User: The target is a RimJ/RimL family protein N-acetyltransferase from Georgenia, and the binder is a 79-residue minibinder.

Target sequence, possibly a single domain: MAGPLHVRAARPDDAVALAELHVRCWRETYAQGVPEPVYARMEEEAPARWARRLEDPDAGTTWVGTVRETGELAGFSRAEATGPGELRPLLLAGLYVLARWHGQGLGGALLEHAVGDAPAYLWVAEGNERAQRFYERAGFSLTGERRVEERFGGIADLRMVR

Starting binder: MKEYRLRSGDLEIIIRVEPSSRIPGHFEVRLYFLFRGRLVHVYRFYVSSERPLRSILREFAEDARERGYDRIAEELLKV

The predicted pose of the binder on its target:
Amino acid sequence: MAGPLHVRAARPDDAVALAELHVRCWRETYAQGVPEPVYARMEEEAPARWARRLEDPDAGTTWVGTVRETGELAGFSRAEATGPGELRPLLLAGLYVLARWHGQGLGGALLEHAVGDAPAYLWVAEGNERAQRFYERAGFSLTGERRVEERFGGIADLRMVR
Amino acid sequence: MKEYRLRSGDLEIIIRVEPSSRIPGHFEVRLYFLFRGRLVHVYRFYVSSERPLRSILREFAEDARERGYDRIAEELLKV
């Protein structure tokens, strides 16, 4: 990837920055659909959760997009291997890019690092048409499955598979 | 299975590349980072060929160089 952004594997010392990035991306993605108390809880718990994830030897790699000039995190992705009998061998567990960095190819680079061209599935927020079109261009299709996440204030996700 | 061991000072990186049984046509790559003999981190990812593998290892080499591990960075580029 050329230009102002660079992709690298996250390091354990990225935990605090990833926690902040994750919450900011959620606020941009879900806006009014997630209650403020949920965001407050995420802000409190996310640093420790990211620290554990980044230090877990069995966790998959988290990839980060960084601003070359400042080192600031602009986005992240991660995938998890699924169990036997699952729909696909990889789950794209997260892919987020801050809105100010959209349109510069970072999402595609993060997707490529997390899952490559392998078969995978994901859940995308219902109503996030930008993300759905992005995944469609990458070969994913909606399955018709929908789930509601009670712990996040009842937001709904749609399953896509490739 | 291929295995590479890279060492410079207190840092050692063991790279294992194996055909994936879960993802046909892909390899599972694991990078084990050891500091003073203690495992401190593991990276795991999948690649379909040597080209994406070399691209990712180049990124690790850039990170290693920024942290002062020039020899490890050079060896990463040779894998």
């Amino acid at each position: 990837m050329a230009g102002p952004l660079h992709v690298r594997a996250a390091r354990p010392d990225d935990a605090v920055a990833l926690a902040e990035l994750h919450v900011r991306c959620w606020r941009e993605t879900y806006a009014q659909g997630v209650p403020e108390p949920v965001y407050a809880r995420m802000e409190e718990e996310a640093p420790a959760r990211w620290a554990r994830r980044l230090e877990d030897p069995d966790a998959g790699t988290t990839w980060v997009g960084t601003v070359r000039e400042t080192g600031e995190l602009a986005g992240f992705s991660r995938a998890e291997a699924t169990g036997p009998g699952e729909l696909r061998p990889l789950l794209l567990a997260g892919l987020y890019v801050l809105a100010r960095w959209h349109g510069q190819g970072l999402g595609g680079a993060l997707l490529e690092h997390a899952v490559g061209d392998a078969p995978a599935y994901l859940w995308v927020a219902e109503g996030n048409e930008r993300a759905q079109r992005f995944y469609e261009r990458a070969g994913f299709s909606l399955t018709g499955e929908r789930r509601v996440e009670e712990r996040f204030g009842g937001i709904a996700d749609l399953r896509m598979v490739r | 299975m291929k295995e590479y061991r890279l060492r410079s000072g207190d840092l050692e990186i063991i790279i294992r590349v194996e055909p994936s049984s879960r993802i046909p046509g892909h390899f599972e790559v694991r990078l084990y980072f050891l500091f003073r003999g203690r495992l401190v981190h593991v990276y795991r990812f999948y690649v379909s060929s040597e080209r994406p593998l070399r691209s990712i290892l180049r990124e690790f080499a850039e990170d290693a160089r920024e942290r002062g591990y020039d020899r490890i960075a050079e060896e990463l580029l040779k894998v």

Where is the site?

Expert: It spans target strands bearing Ala9, Trp63 and Leu90, helical residues such as His113, and loops containing Arg11, Thr61 and Asp117. The binder meets it with its fourth strand, a helix and a loop. All structures and outcomes here are computed predictions, with no assay behind them. Each trial modifies the best design so far, the incumbent, and is compared with it.

User: Do Tyr43Phe, Ser48Gly and Phe60Ile together strengthen or weaken the complex?

Expert: They are predicted to weaken it greatly, leaving no reliable placement for the binder. In the incumbent, Tyr43 lies against target Ala9 and Thr61 and hydrogen-bonds to the Ala10 backbone, Phe60 covers target Ala9 and Trp63, and Ser48 grazes target Asp117. Losing a hydroxyl or an aromatic ring could matter, but the effects cannot be separated.

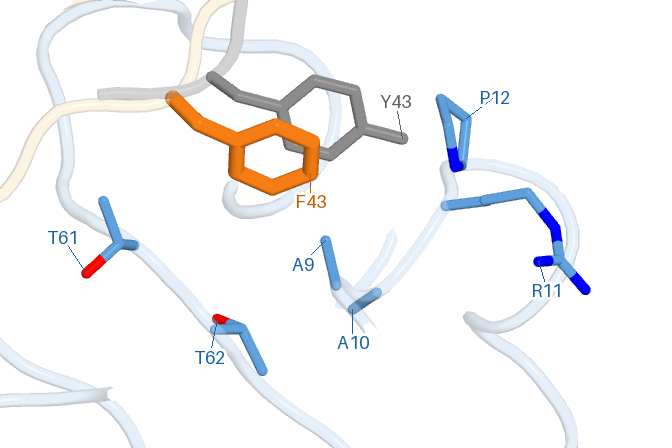
Tyr43Phe near target Ala9, Ala10 and Thr61, with the old side chain gray, the new one orange and target residues blue. These views use one predicted model apiece and draw its polar contacts as dashes; the text goes by what most predictions agree on, which may be fewer bonds.

User: How does Ile56Leu alter recognition of the target?

Expert: Predicted recognition worsens sharply, and the docking becomes uncertain. Ile56, on the binder's helix, rests against target Trp63. Leucine is equally hydrophobic but branches differently, so shape may matter, though that contact hardly explains so large a loss.

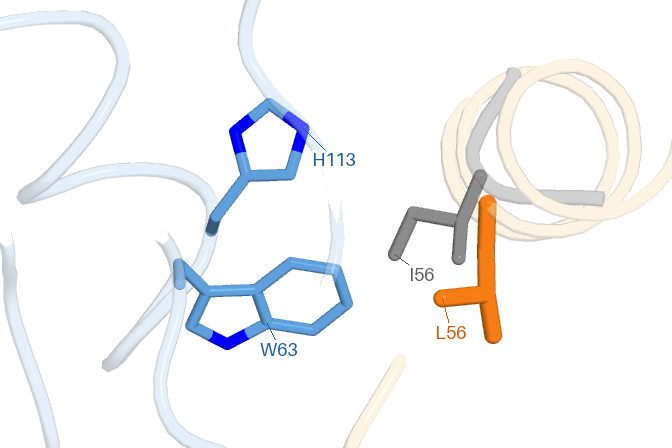
Ile56Leu overlaid on the incumbent's pose, beside target Trp63 and His113.

User: Does Asp63Pro reduce affinity?

Expert: Yes, predicted affinity falls steeply, and no dependable complex emerges. Binder Asp63 forms a salt bridge with target Arg11. Proline removes the charge and lacks the backbone NH a helix needs, so it probably harms both the pairing and the helix.

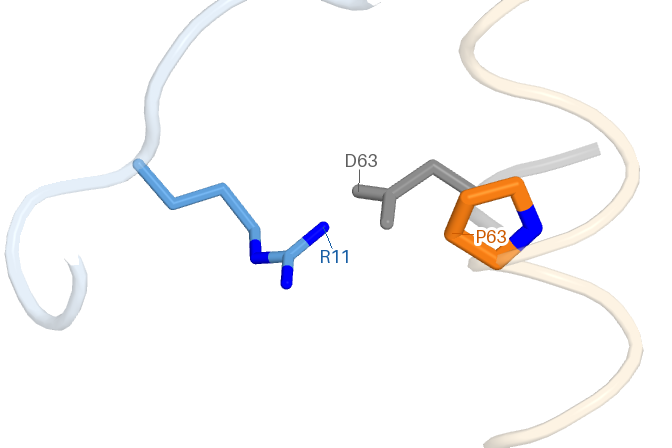
Asp63Pro overlaid on the incumbent's pose, beside target Arg11.

User: Do Glu59Phe and Arg67Asn favour binding or disfavour it?

Expert: They strongly disfavour it in the prediction, which settles on no clear arrangement. Both sit on the binder's helix. Glu59 hydrogen-bonds to target His113, which phenylalanine's side chain cannot do. Arg67 makes a salt bridge with target Asp13, though it also lies near the like-charged Arg11. Either substitution could be responsible.

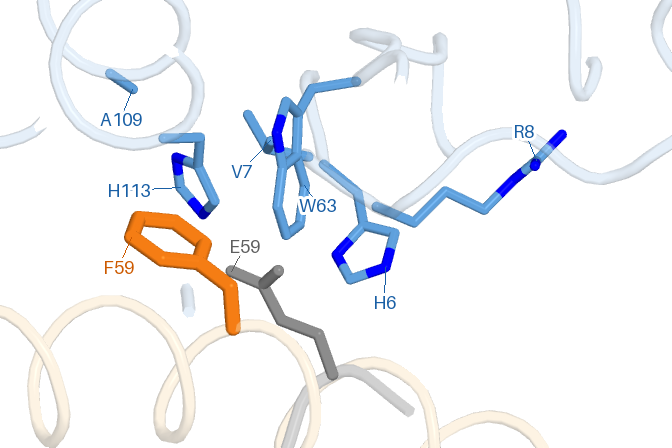
Glu59Phe among target Val7, Arg8, Trp63 and His113.

User: How do Phe45Ile and Glu62Gln change affinity?

Expert: They probably lower it greatly, with no convincing bound structure predicted. Phe45, on the fourth strand, lies against target Trp63, whereas Glu62 only brushes target His6. Losing the aromatic pairing is the likelier cause, although it is not isolated.

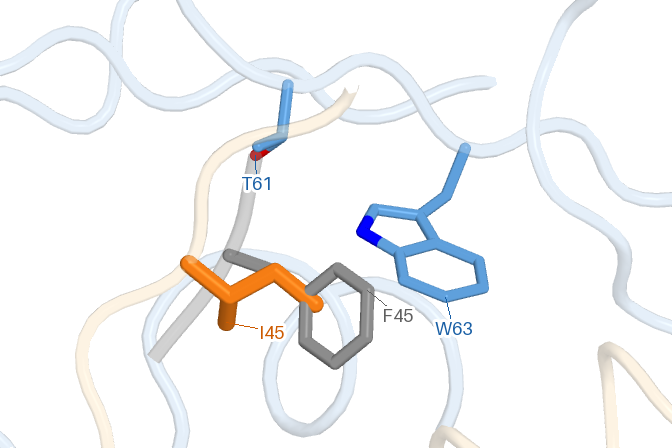
Phe45Ile beside target Thr61 and Trp63.

User: Do Arg22Ala, Ile23Thr and His41Phe strengthen or weaken the complex?

Expert: The modelled complex is much weaker, and its geometry is unresolved. In the binder's loop, Arg22 reaches target Ala81 and the Thr82 backbone, while Ile23 nestles against target Pro89, Leu90 and Ala118. His41 touches target Pro12 and hydrogen-bonds to the Leu54 backbone. The substitutions remove hydrogen-bond donors and put a polar group on a hydrophobic patch, so blame may be shared.

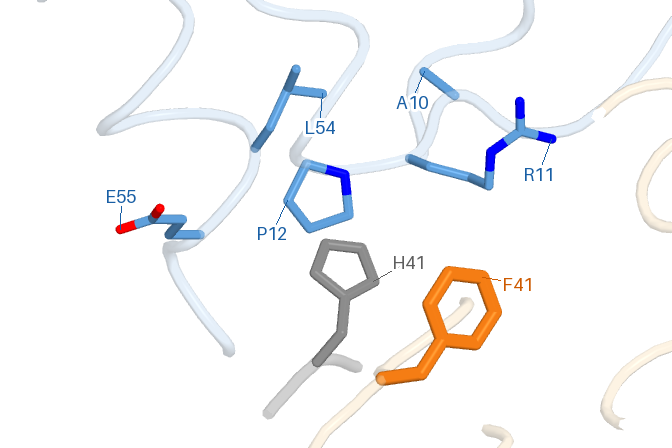
His41Phe overlaid on the incumbent's pose, near target Pro12 and Leu54.

User: How does Glu59Thr alter recognition?

Expert: Predicted recognition improves greatly, making this the incumbent. Thr59 keeps glutamate's hydrogen bond to target His113 and adds contact with target Val7 and Arg8. Binder Asp63 now touches Arg8 too. A short side chain offering both a hydroxyl and a methyl may let the helix sit more snugly, which would also fit the earlier loss with bulky phenylalanine.

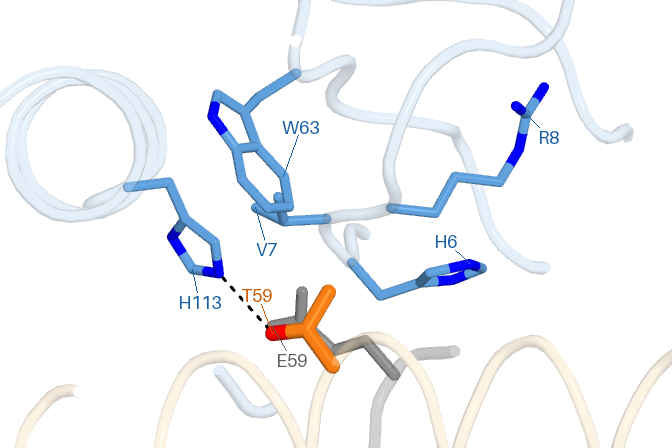
Glu59Thr among target Val7, Arg8 and His113.

User: Do Ile13Val, Arg22Lys and Glu66Arg reduce affinity?

Expert: Yes, predicted affinity drops substantially. Binder position 13 stays off the interface. Position 22 leaves target Ala81 and only skims His113, while position 66 trades glancing contacts with target His6 and Arg68 for one with Leu87. The binder moves, losing Thr59's hydrogen bond to target His113 and the backbone pairing of Arg44 with target Thr61. No single cause is established.

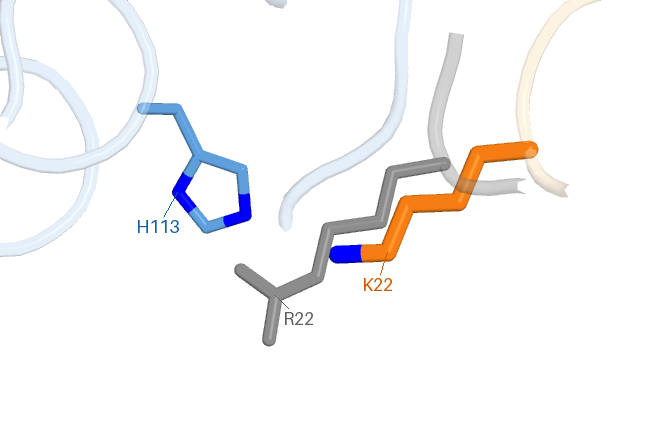
Arg22Lys near target His113, with the incumbent overlaid on the variant's pose.

User: Does His26Lys favour binding or disfavour it?

Expert: It is predicted to disfavour it heavily, with no trustworthy docking. His26, in the binder's loop, hydrogen-bonds to target Asp117 and leans on Ala118. Lysine might seem a good partner for aspartate, but the compact ring's fit apparently counts for more than charge.

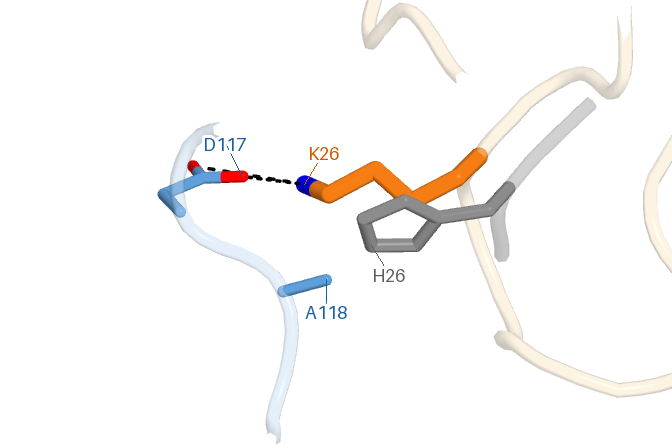
His26Lys beside target Asp117 and Ala118.

User: How do Ile23Val and Ser55Lys change affinity?

Expert: They probably raise it, by the prediction, and both enter the incumbent. Val23 gives up target Ala118 but still covers Pro89 and Leu90. On the binder's helix, Ser55 has no consistent partner, whereas Lys55 reaches target Glu112 to form a salt bridge. That charge pair is a plausible explanation, though neither substitution is tried alone.

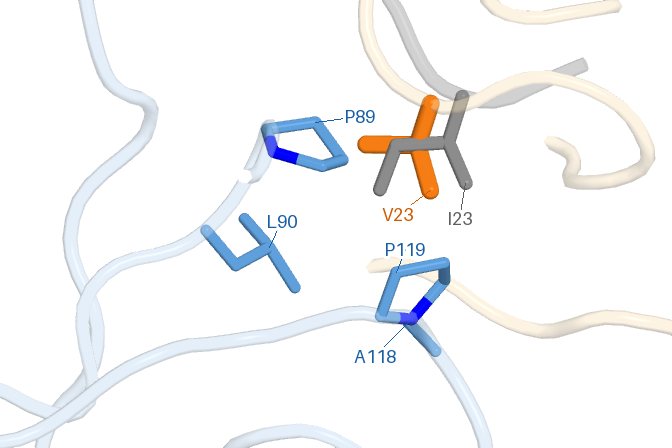
Ile23Val beside target Pro89, Leu90 and Ala118.

User: Do Tyr43Ile and Phe60Met strengthen or weaken the complex?

Expert: They weaken the predicted complex considerably. Ile43 retains target Ala9 and Thr61 and adds Trp63, but cannot make tyrosine's hydrogen bond to Ala10. Met60 loses phenylalanine's hold on target Ala9 and Trp63. Binder His41 picks up the Ala10 backbone and Ile56 reaches target His113, yet Arg44 loses its backbone pairing with target Thr61. The aromatic rings may jointly help seat the strand.

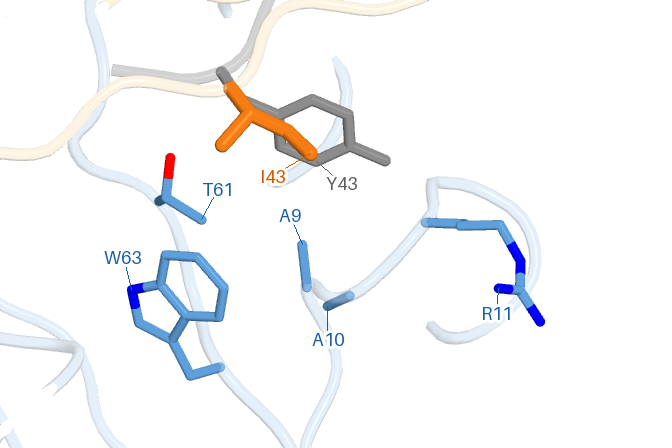
Tyr43Ile among target Ala9, Ala10, Thr61 and Trp63.

User: How do Arg22Lys and Glu66Arg, just as a pair, alter recognition?

Expert: Modelled recognition becomes far worse, and the binder docks differently. Lys22 abandons target Ala81 for faint contact with Ala9, Trp63 and His113, and Arg66 loses glutamate's light touch on target His6 and Arg68. The pair therefore suffices for a large loss without Ile13Val.

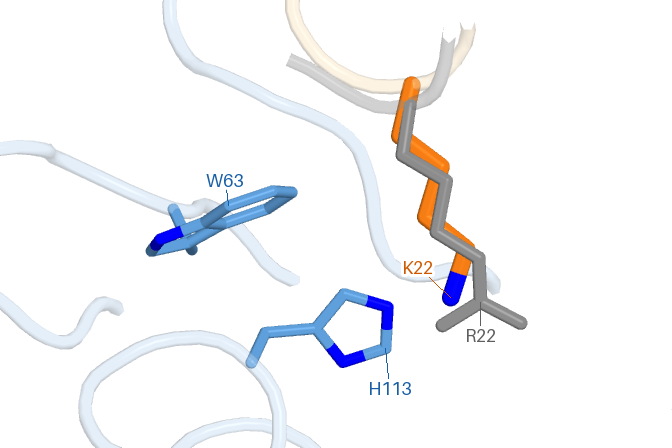
Arg22Lys near target Trp63 and His113, with the incumbent overlaid on the variant's pose.

User: Do Ile56Arg and Glu66Arg reduce affinity?

Expert: No, predicted affinity stays about level, and the incumbent stands. Arg56 keeps isoleucine's contact with target Trp63, adds His113, and hydrogen-bonds to the Glu112 and His113 backbone. Arg66 hydrogen-bonds to target His6 but sits near the positive Arg68. Meanwhile, binder His26 loses its bond to target Asp117, and Glu62 leaves His6, so gains and losses may cancel. Tolerance of Glu66Arg here casts suspicion on Arg22Lys in the earlier losses.

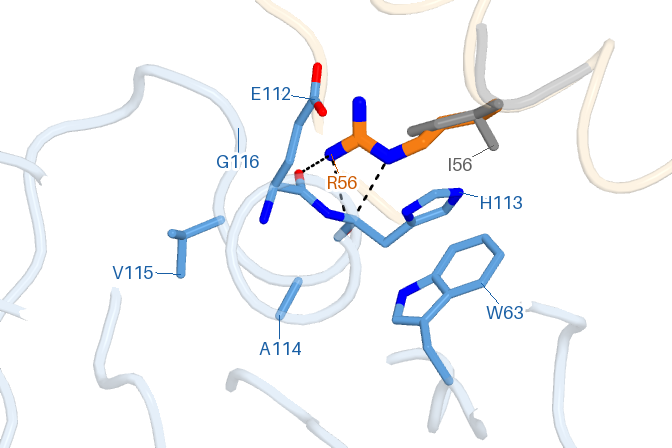
Ile56Arg beside target Trp63, Glu112 and His113.

User: Do His41Glu and Glu66Arg favour binding or disfavour it?

Expert: Neither, the prediction suggests, so they are not kept. Glu41 loses histidine's contact with target Pro12, and Arg66 lies against target Leu87, away from His6 and Arg68. The binder adopts another orientation, so the tie says little about either residue in the incumbent's arrangement.

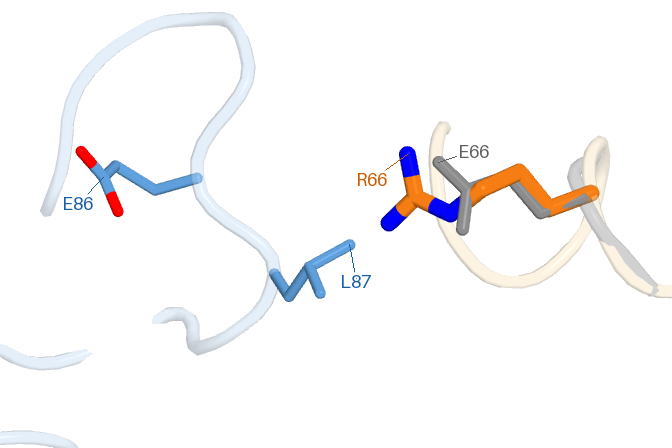
Glu66Arg near target Glu86 and Leu87, with the incumbent overlaid on the variant's pose.

User: How does Phe45Tyr change affinity?

Expert: It probably lowers the predicted affinity a great deal. Where Phe45 rests on target Trp63, Tyr45 only grazes Trp63, His113 and Ala114. Binder Arg22 exchanges target Ala81 for hydrogen bonds with Thr82, Gly83 and Glu86, while Val23 loses target Leu90 and His26 its bond to Asp117. The added hydroxyl seems hard to accommodate in this nonpolar contact, with effects reaching the loop.

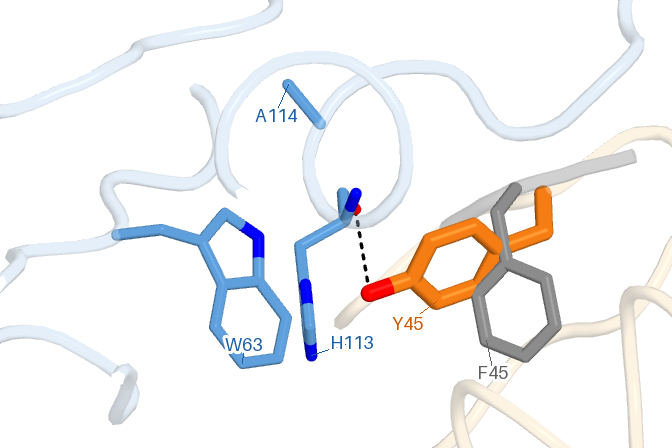
Phe45Tyr near target Trp63, His113 and Ala114, with the incumbent overlaid on the variant's pose.

User: Do His41Glu, Arg44Lys and Ile56Arg strengthen or weaken the complex?

Expert: They are predicted to strengthen it, and all join the incumbent. Position 41 switches from target Pro12 to the oppositely charged Arg11, though without a salt bridge. Lys44 preserves arginine's hydrogen bonds to target Asp58 and Thr61 and also touches Gly60. Arg56 again adds bonds to the target's Glu112 and His113 backbone while covering Trp63.

Elsewhere, binder Arg22 and Arg30 gain hydrogen bonds to the backbone of target Ala81 and Pro57, respectively, and Tyr46 reaches Ala81. Tyr43 loses its bond to target Ala10, and Glu62 leaves His6. The credit belongs to the combination.

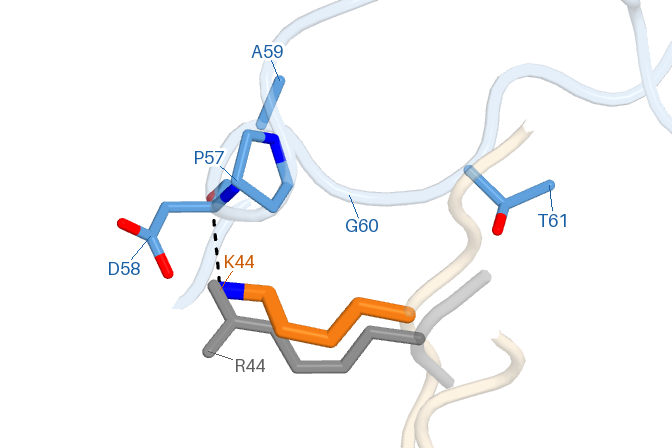
Arg44Lys beside target Asp58, Gly60 and Thr61.

User: How does Phe27Tyr alter recognition?

Expert: Predicted recognition is essentially unchanged, and the incumbent stays. Neither residue at this position on the binder's third strand consistently meets the target, which probably explains why the hydroxyl matters so little.

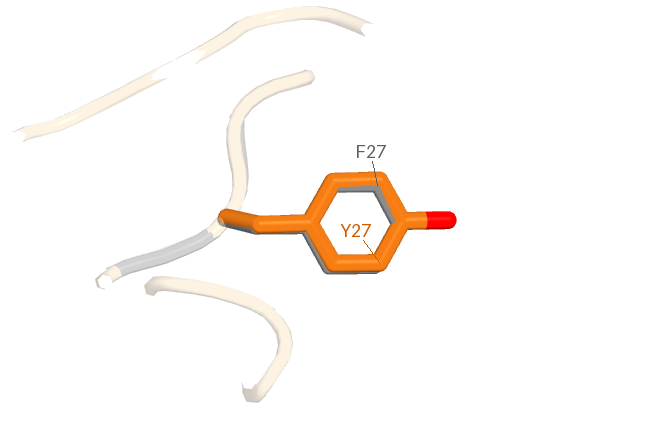
Phe27Tyr, with no target residue close enough to be drawn.

User: Which design is best overall?

Expert: The one carrying Ile23Val, His41Glu, Arg44Lys, Ser55Lys, Ile56Arg and Glu59Thr. It is predicted to bind far better than the start, with a confidently modelled interface.

Final binder: MKEYRLRSGDLEIIIRVEPSSRVPGHFEVRLYFLFRGRLVEVYKFYVSSERPLRKRLRTFAEDARERGYDRIAEELLKV

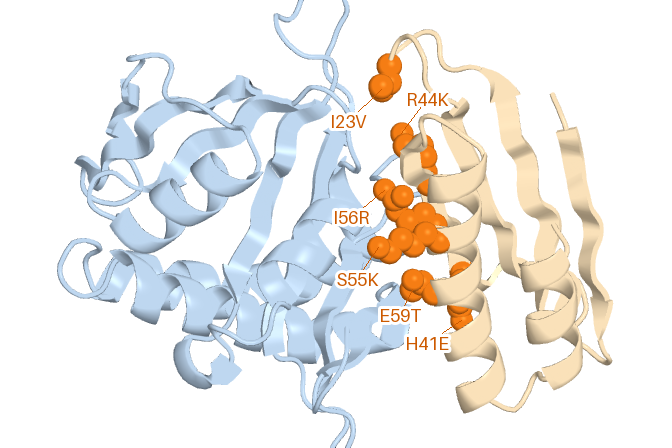
The whole final complex, with the target pale blue, the binder pale orange and side chains that differ from the start as orange spheres.

User: What does this target want from a binder?

Expert: The predictions favour an aromatic centre of binder Tyr43, Phe45 and Phe60 over target Ala9, Thr61 and Trp63, with the backbone at position 44 paired to Thr61. On the binder's helix, they favour small, polar threonine at 59 against target His113 and an acid at 63 facing Arg11. Lys55 opposite target Glu112 and Arg56 reaching the nearby backbone also appear useful, as do Glu41 and Lys44 on the strand, though each is supported only in combination. The binder's loop seems best with arginine at 22 by target Ala81, a branched hydrophobic residue at 23 over Pro89 and Leu90, and histidine at 26 by Ala118.

The predictions argue against proline at binder position 63, lysine at 26 and probably 22, and combinations that strip the central rings. Even conservative substitutions deserve caution around target Trp63, where Ile56Leu and Phe45Tyr each bring a large predicted loss.